The target is a DUF3737 family protein.

Target sequence: MNGKYSFQYVENVEIKNSRLDTKDAFWHSKNVTVSDSIVKGEYLGWYSENLKLIRCKIIGTQPLCYAEGLFLEDCEMIDCDLSFEYSNVNASIKGSITSVKNPNGGHIIADSIEEIILDENQHADSSCVIEVRNK

Starting minibinder sequence: PRRFYDEDDDLVLEFYDDDDPDDIYVTITYNKDKKRIRLDGSDDYVIVQQNEKNEIEVIVDGETYILN

All structures and binding outcomes described here are computed predictions, not measurements.

## Variant 1: Gln49Phe

Binder Gln49, a strand residue, only grazes target Cys128 and Val129. Phenylalanine is predicted to be tolerated, and the starting design remains the running best. The ring brushes the same residues and target Ser127, probably burying too little surface to matter.

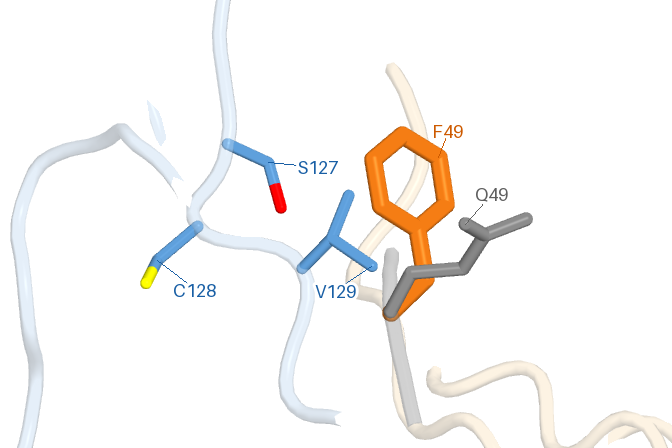
Gln49Phe beside target Ser127, Cys128 and Val129, with the old side chain gray, the new one orange and target residues blue. Throughout, dashed lines are the polar contacts of just the one model drawn; the discussion ignores those that don't recur across predictions.

## Variant 2: Arg36Glu+Ser42Gln

Binder Arg36 forms a salt bridge with target Glu115, while Ser42 skims target Asn134. The pair is predicted to be severely damaging. No reliable complex emerges; repulsion between Glu36 and Glu115 is a plausible cause, though neither mutation is tested alone.

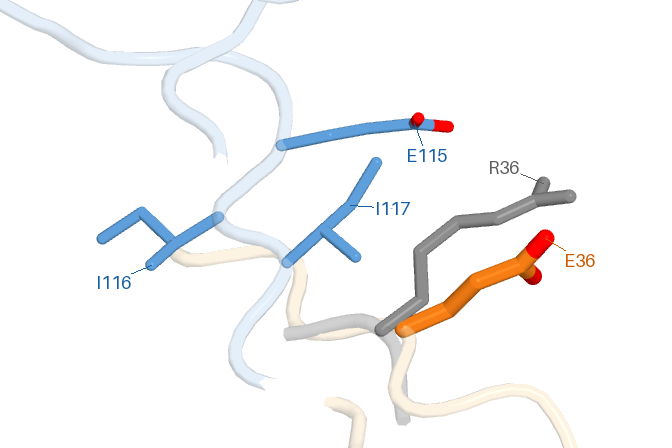
Arg36Glu laid onto the earlier design's pose, near target Glu115, Ile116 and Ile117.

## Variant 3: Asp44His+Ile47Gln

Binder Asp44 makes a backbone hydrogen bond to target Asn134, and Ile47 rests against target Glu131. Predicted binding is much weaker. The binder cannot be placed with confidence, perhaps partly because glutamine favors a strand less than β-branched isoleucine does.

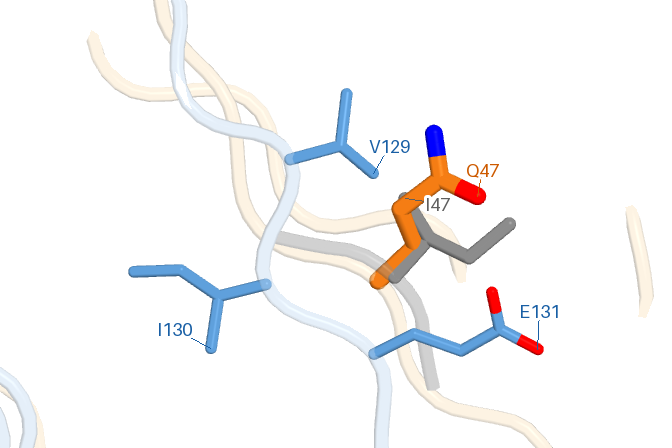
Ile47Gln with target Val129, Ile130 and Glu131.

## Variant 4: Ile37Val

Binder Ile37 meets target Ile116 through both backbone hydrogen bonding and side-chain packing. Valine is far inferior by the score. Removing a single carbon leaves no dependable pose, suggesting that this position needs enough hydrophobic reach to anchor the strand.

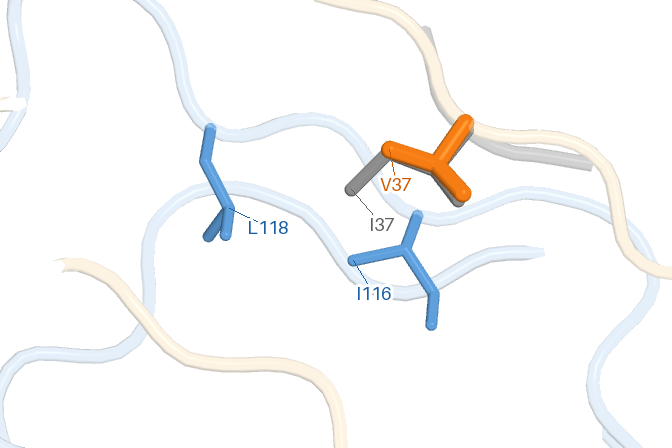
Ile37Val with target Ile116 and Leu118.

## Variant 5: Ile37Thr+Leu39Val

Binder Ile37 and Leu39 lie against target Ile116 and Val132, respectively. The predicted effect is strongly negative. No convincing binding mode is found; shortening both side chains and making one polar probably undermines their hydrophobic packing.

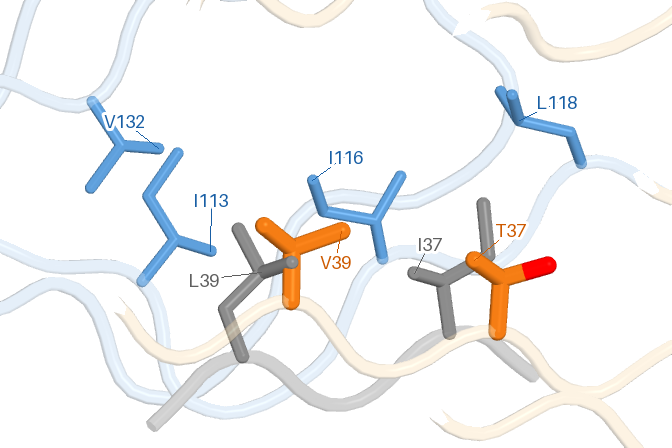
Ile37Thr+Leu39Val laid onto the earlier design's pose, with target Ile113, Ile116, Leu118 and Val132.

## Variant 6: Asp43Leu

Binder Asp43 has only marginal contact with target Asn134. Leucine is predicted to be highly damaging. The binder's placement becomes uncertain, a result that so slight an original contact does not explain.

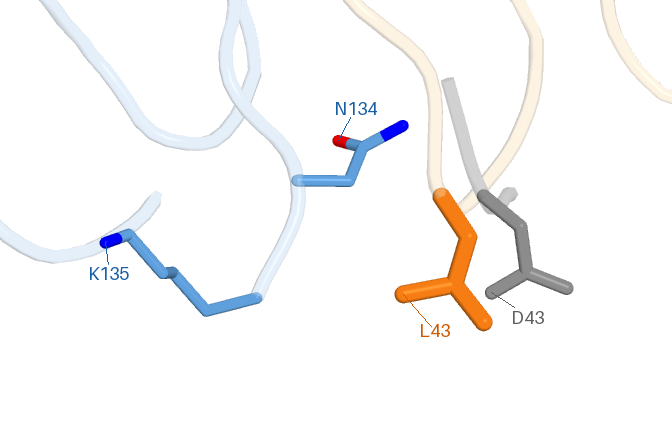
Asp43Leu near target Asn134 and Lys135.

## Variant 7: Gly41Val+Asp44Ser

Binder Gly41 just reaches target Asn134, to which Asp44 makes a backbone hydrogen bond. This variant is superior by the score and becomes the running best.

Val41 takes over from binder Leu39 in covering target Val132 and makes a backbone hydrogen bond to Asn134. Binder Asp43 and Ser44 both bond backbone to backbone with Asn134, as Leu39 does with target Glu114. More extensive strand pairing probably explains the gain, although the credit cannot be divided between the mutations.

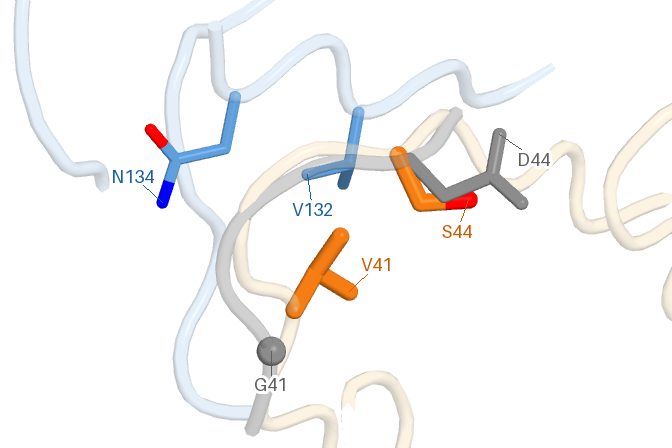
Gly41Val+Asp44Ser with target Val132 and Asn134.

## Variant 8: Gln50Arg

Binder Gln50 sits against target Leu118 and hydrogen-bonds to target Gln122. With arginine, predicted binding is much stronger, and the mutation joins the running best.

Arg50 hydrogen-bonds to the backbone of target Leu118 and Glu120 and lies along Gln122. Its long side chain, tipped with hydrogen-bond donors, seems well suited to the carbonyls of this acidic loop. Binder Lys35 and Ile37 also gain packing with Leu118, and Arg36 regains its salt bridge to target Glu115.

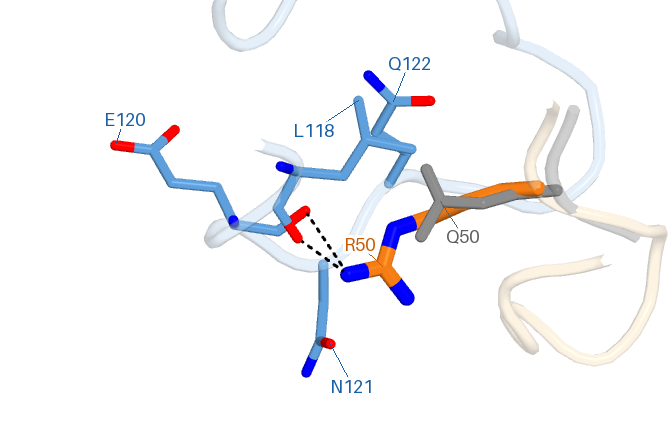
Gln50Arg with target Leu118, Glu120, Asn121 and Gln122.

## Variant 9: Asn54Gln

Binder Asn54, on the next strand, contacts target Asn121 and Gln122 and hydrogen-bonds to the latter's backbone. The predicted effect is neutral, so the running best stands. Glutamine keeps these interactions, apparently because the same amide still fits on a longer side chain.

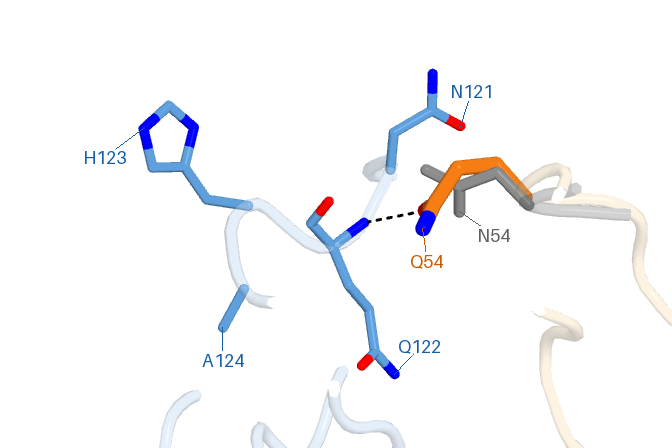
Asn54Gln beside target Asn121, Gln122, His123 and Ala124.

## Variant 10: Leu39Ser

Binder Leu39 pairs its backbone with that of target Glu114. Serine is predicted to be tolerated but is not adopted. It only brushes target Ile113, Glu114 and Val132, and binder Arg36 loses its salt bridge. Leucine may be dispensable now that binder Val41 covers Val132.

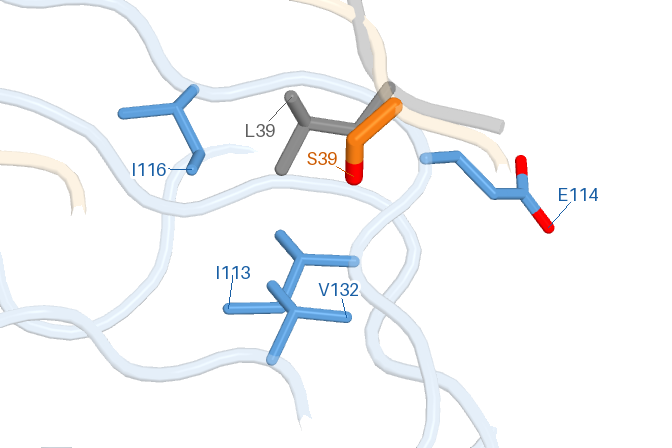
Leu39Ser with target Ile113, Glu114, Ile116 and Val132.

## Variant 11: Lys34Glu+Glu52Arg

Both positions lie in binder loops, Lys34 grazing target Ile117 and Asp119, and Glu52 grazing target Ala124. Predicted binding is essentially unchanged, and neither mutation is kept. Arg52 settles against Ala124 while Glu34 stays peripheral, suggesting that these charges matter little, unless their effects cancel.

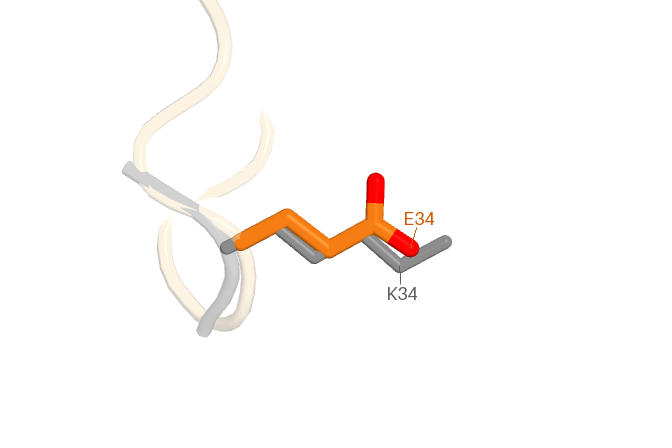
Lys34Glu, with no target residue close enough to be drawn.

## Variant 12: Lys35Glu+Arg36Ser

Binder Lys35 pairs with the backbone of target Leu118 and leans on Leu118 and Asp119; Arg36 forms a salt bridge with target Glu115. The variant is far inferior by the score.

The backbone pairing survives, and Glu35 and Ser36 hydrogen-bond to the target's Glu120 backbone and to Glu115, respectively. However, the salt bridge disappears, as does packing of binder positions 35 and 37 against Leu118. The new bonds probably cannot repay the loss of positive charge beside an acidic surface.

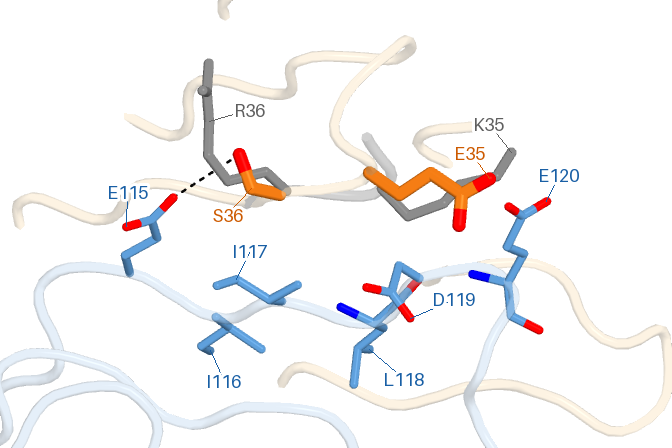
Lys35Glu+Arg36Ser along target residues Glu115 to Glu120.

## Variant 13: Asp40Phe+Tyr45Ser

Binder Asp40 has no persistent target contact, while Tyr45 lies against target Arg133. The pair is predicted to be advantageous and is carried into the running best.

Ser45 hydrogen-bonds to target Glu131, whereas Phe40 still finds no steady partner. The new hydroxyl interaction may be responsible, but removing Asp40's negative charge could also help, and the two effects are not separated.

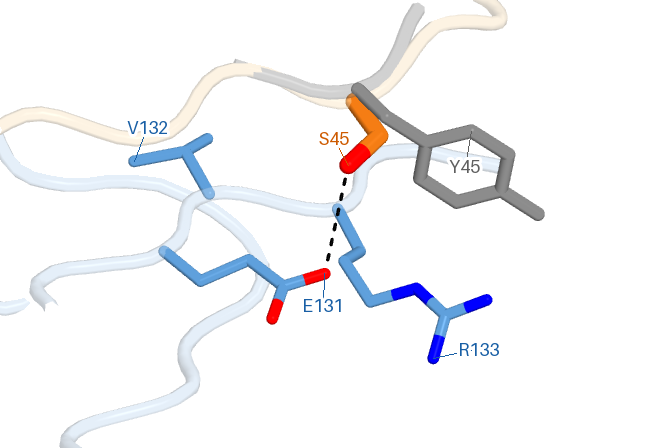
Tyr45Ser with target Glu131, Val132 and Arg133.

## Variant 14: Lys35Ile+Arg36Asp

Binder Lys35 pairs with target Leu118 and touches Asp119, while Arg36 now rests on target Glu115 without a salt bridge. Predicted binding is far weaker.

The strand slips by two residues: binder Ile35 replaces Ile37 opposite target Ile116, and binder Asp33 pairs with Leu118, close to the like-charged Asp119. Losing both basic residues and adding an acid may disfavor the original register.

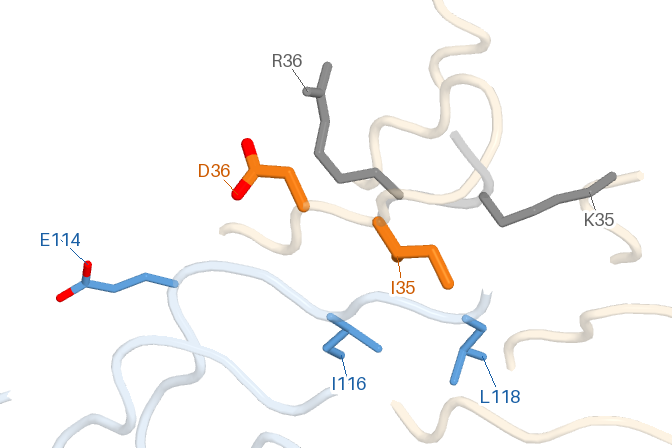
Lys35Ile+Arg36Asp with target Glu114, Ile116 and Leu118, the old binder laid onto the new pose.

## Variant 15: Lys34Arg+Arg36His

Binder Lys34 lightly contacts target Ile117 and Asp119, and Arg36 lies on target Glu115. The predicted effect is negative.

Arg34 stays peripheral, while His36 hydrogen-bonds to Glu115 and contacts Ile117. However, binder Arg38 loses its salt bridge with Glu115, and Ile37 its packing with target Leu118. These neighboring losses may outweigh what the largely neutral histidine adds.

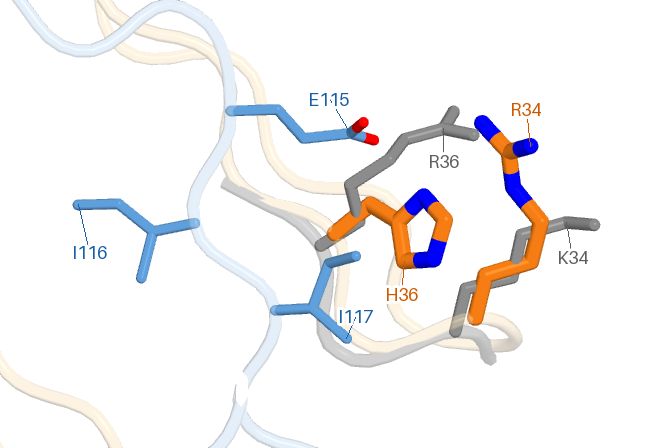
Lys34Arg+Arg36His with target Glu115, Ile116 and Ile117.

## Variant 16: Arg38Asp+Arg50Glu

Binder Arg38 forms a salt bridge with target Glu115; Arg50 hydrogen-bonds to target Asn121 and the backbone of Leu118 and Glu120. Reversing both charges is predicted to be severely damaging.

The modelled binder moves elsewhere, with Glu50 engaging target Met1, Asn2 and Arg19, and Asp38 skimming target Gln8 and Val10. The original, acidic site probably repels the new carboxylates.

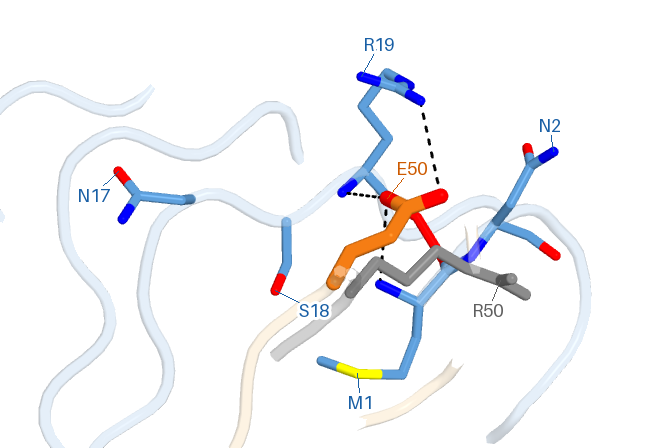
Arg50Glu near target Met1, Asn2 and Arg19, the old binder laid onto the new pose.

## Variant 17: Val48Ile+Arg50Tyr

Binder Val48 contacts target Ile116 and pairs with the backbone of Ile130, while Arg50 hydrogen-bonds to the target loop at Leu118, Glu120 and Asn121. The variant is inferior by the score.

Ile48 preserves valine's contacts. Tyr50 lies against target Leu118, Asn121 and Ser127 but makes none of arginine's hydrogen bonds. That is the likelier cause, although the bulkier Ile48 may contribute, and binder Ile37 and Ile47 also lose some packing.

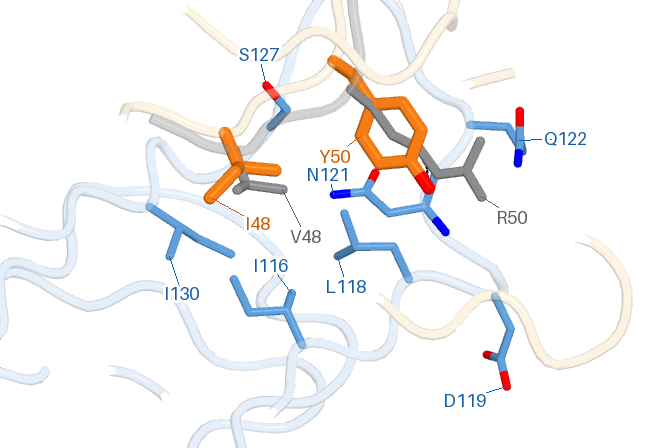
Val48Ile+Arg50Tyr with target Ile116, Leu118, Asn121, Ser127 and Ile130.

## Variant 18: Arg38Asp

Binder Arg38 lies against target Glu115 and forms a salt bridge with it. With aspartate, the predicted effect is strongly negative. Asp38 puts its carboxylate close to Glu115, so attraction presumably becomes repulsion. This reversal is therefore costly even with binder Arg50 intact.

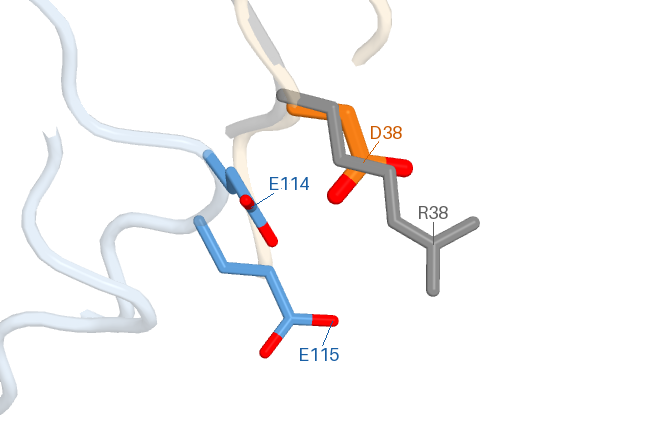
Arg38Asp beside target Glu114 and Glu115.

## Variant 19: Ile37Met

Binder Ile37 pairs with the backbone of target Ile116 and nestles against Ile116 and Leu118. Methionine is predicted to be tolerated, leaving the running best unchanged. It keeps both interactions with Ile116, though not the Leu118 contact. It may supply the hydrophobic reach that valine and threonine lack, but those are tested in the starting design, which could be less forgiving.

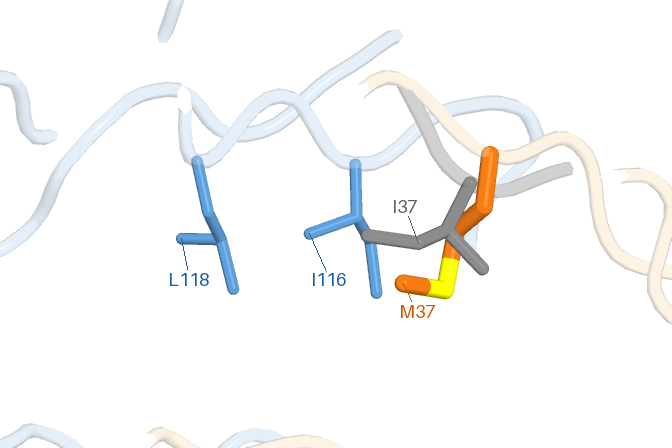
Ile37Met with target Ile116 and Leu118.

## The design and the target's preferences

The overall best is variant 13, which carries Asp40Phe+Gly41Val+Asp44Ser+Tyr45Ser+Gln50Arg. Its interface is modelled with confidence, and its predicted binding is much stronger than that of the starting design.

Final sequence: PRRFYDEDDDLVLEFYDDDDPDDIYVTITYNKDKKRIRLFVSDSSVIVQRNEKNEIEVIVDGETYILN

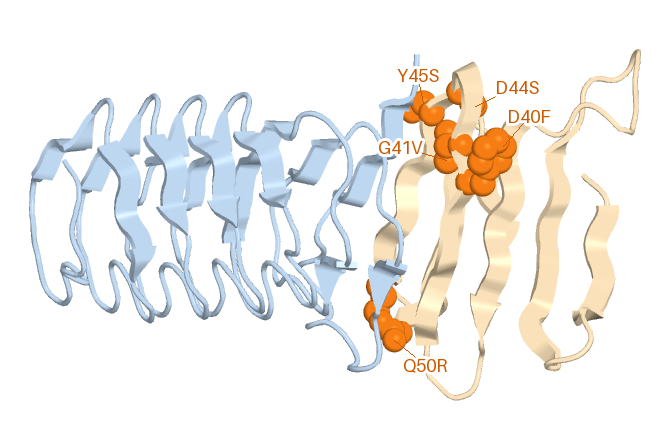
The whole final complex, with the target pale blue, the binder pale orange and side chains that differ from the start as orange spheres.

The predictions favor a binder that pairs its backbone with two stretches of the target. Binder positions 35 and 37 pair with target Leu118 and Ile116, while positions 43, 44, 46 and 48 follow target Asn134, Val132 and Ile130. Hydrophobic side chains support this pairing: isoleucine or methionine at 37 and valine at 48 against Ile116, Ile56 against Leu118, and Val41, introduced together with Ser44, against Val132.

Around that core, the predictions favor positive charge and hydrogen-bond donors. Binder Arg50 holds the backbone of the target loop, Arg38 meets target Glu115, and Lys35 and Arg36 are best retained. Ser45, favored in combination with Phe40, offers a hydroxyl to target Glu131. Binder positions 49 and 54 accept the substitutions tried, as do 34 and 52 when their charges are swapped, and 39 accepts serine in a design containing Val41 and Arg50.

The predictions disfavor acidic residues at binder positions 35, 36, 38 and 50, although only at 38 is an acid tested alone. They also argue against shortening the side chain at 37, placing leucine at 43, and the combinations Asp44His+Ile47Gln and Val48Ile+Arg50Tyr.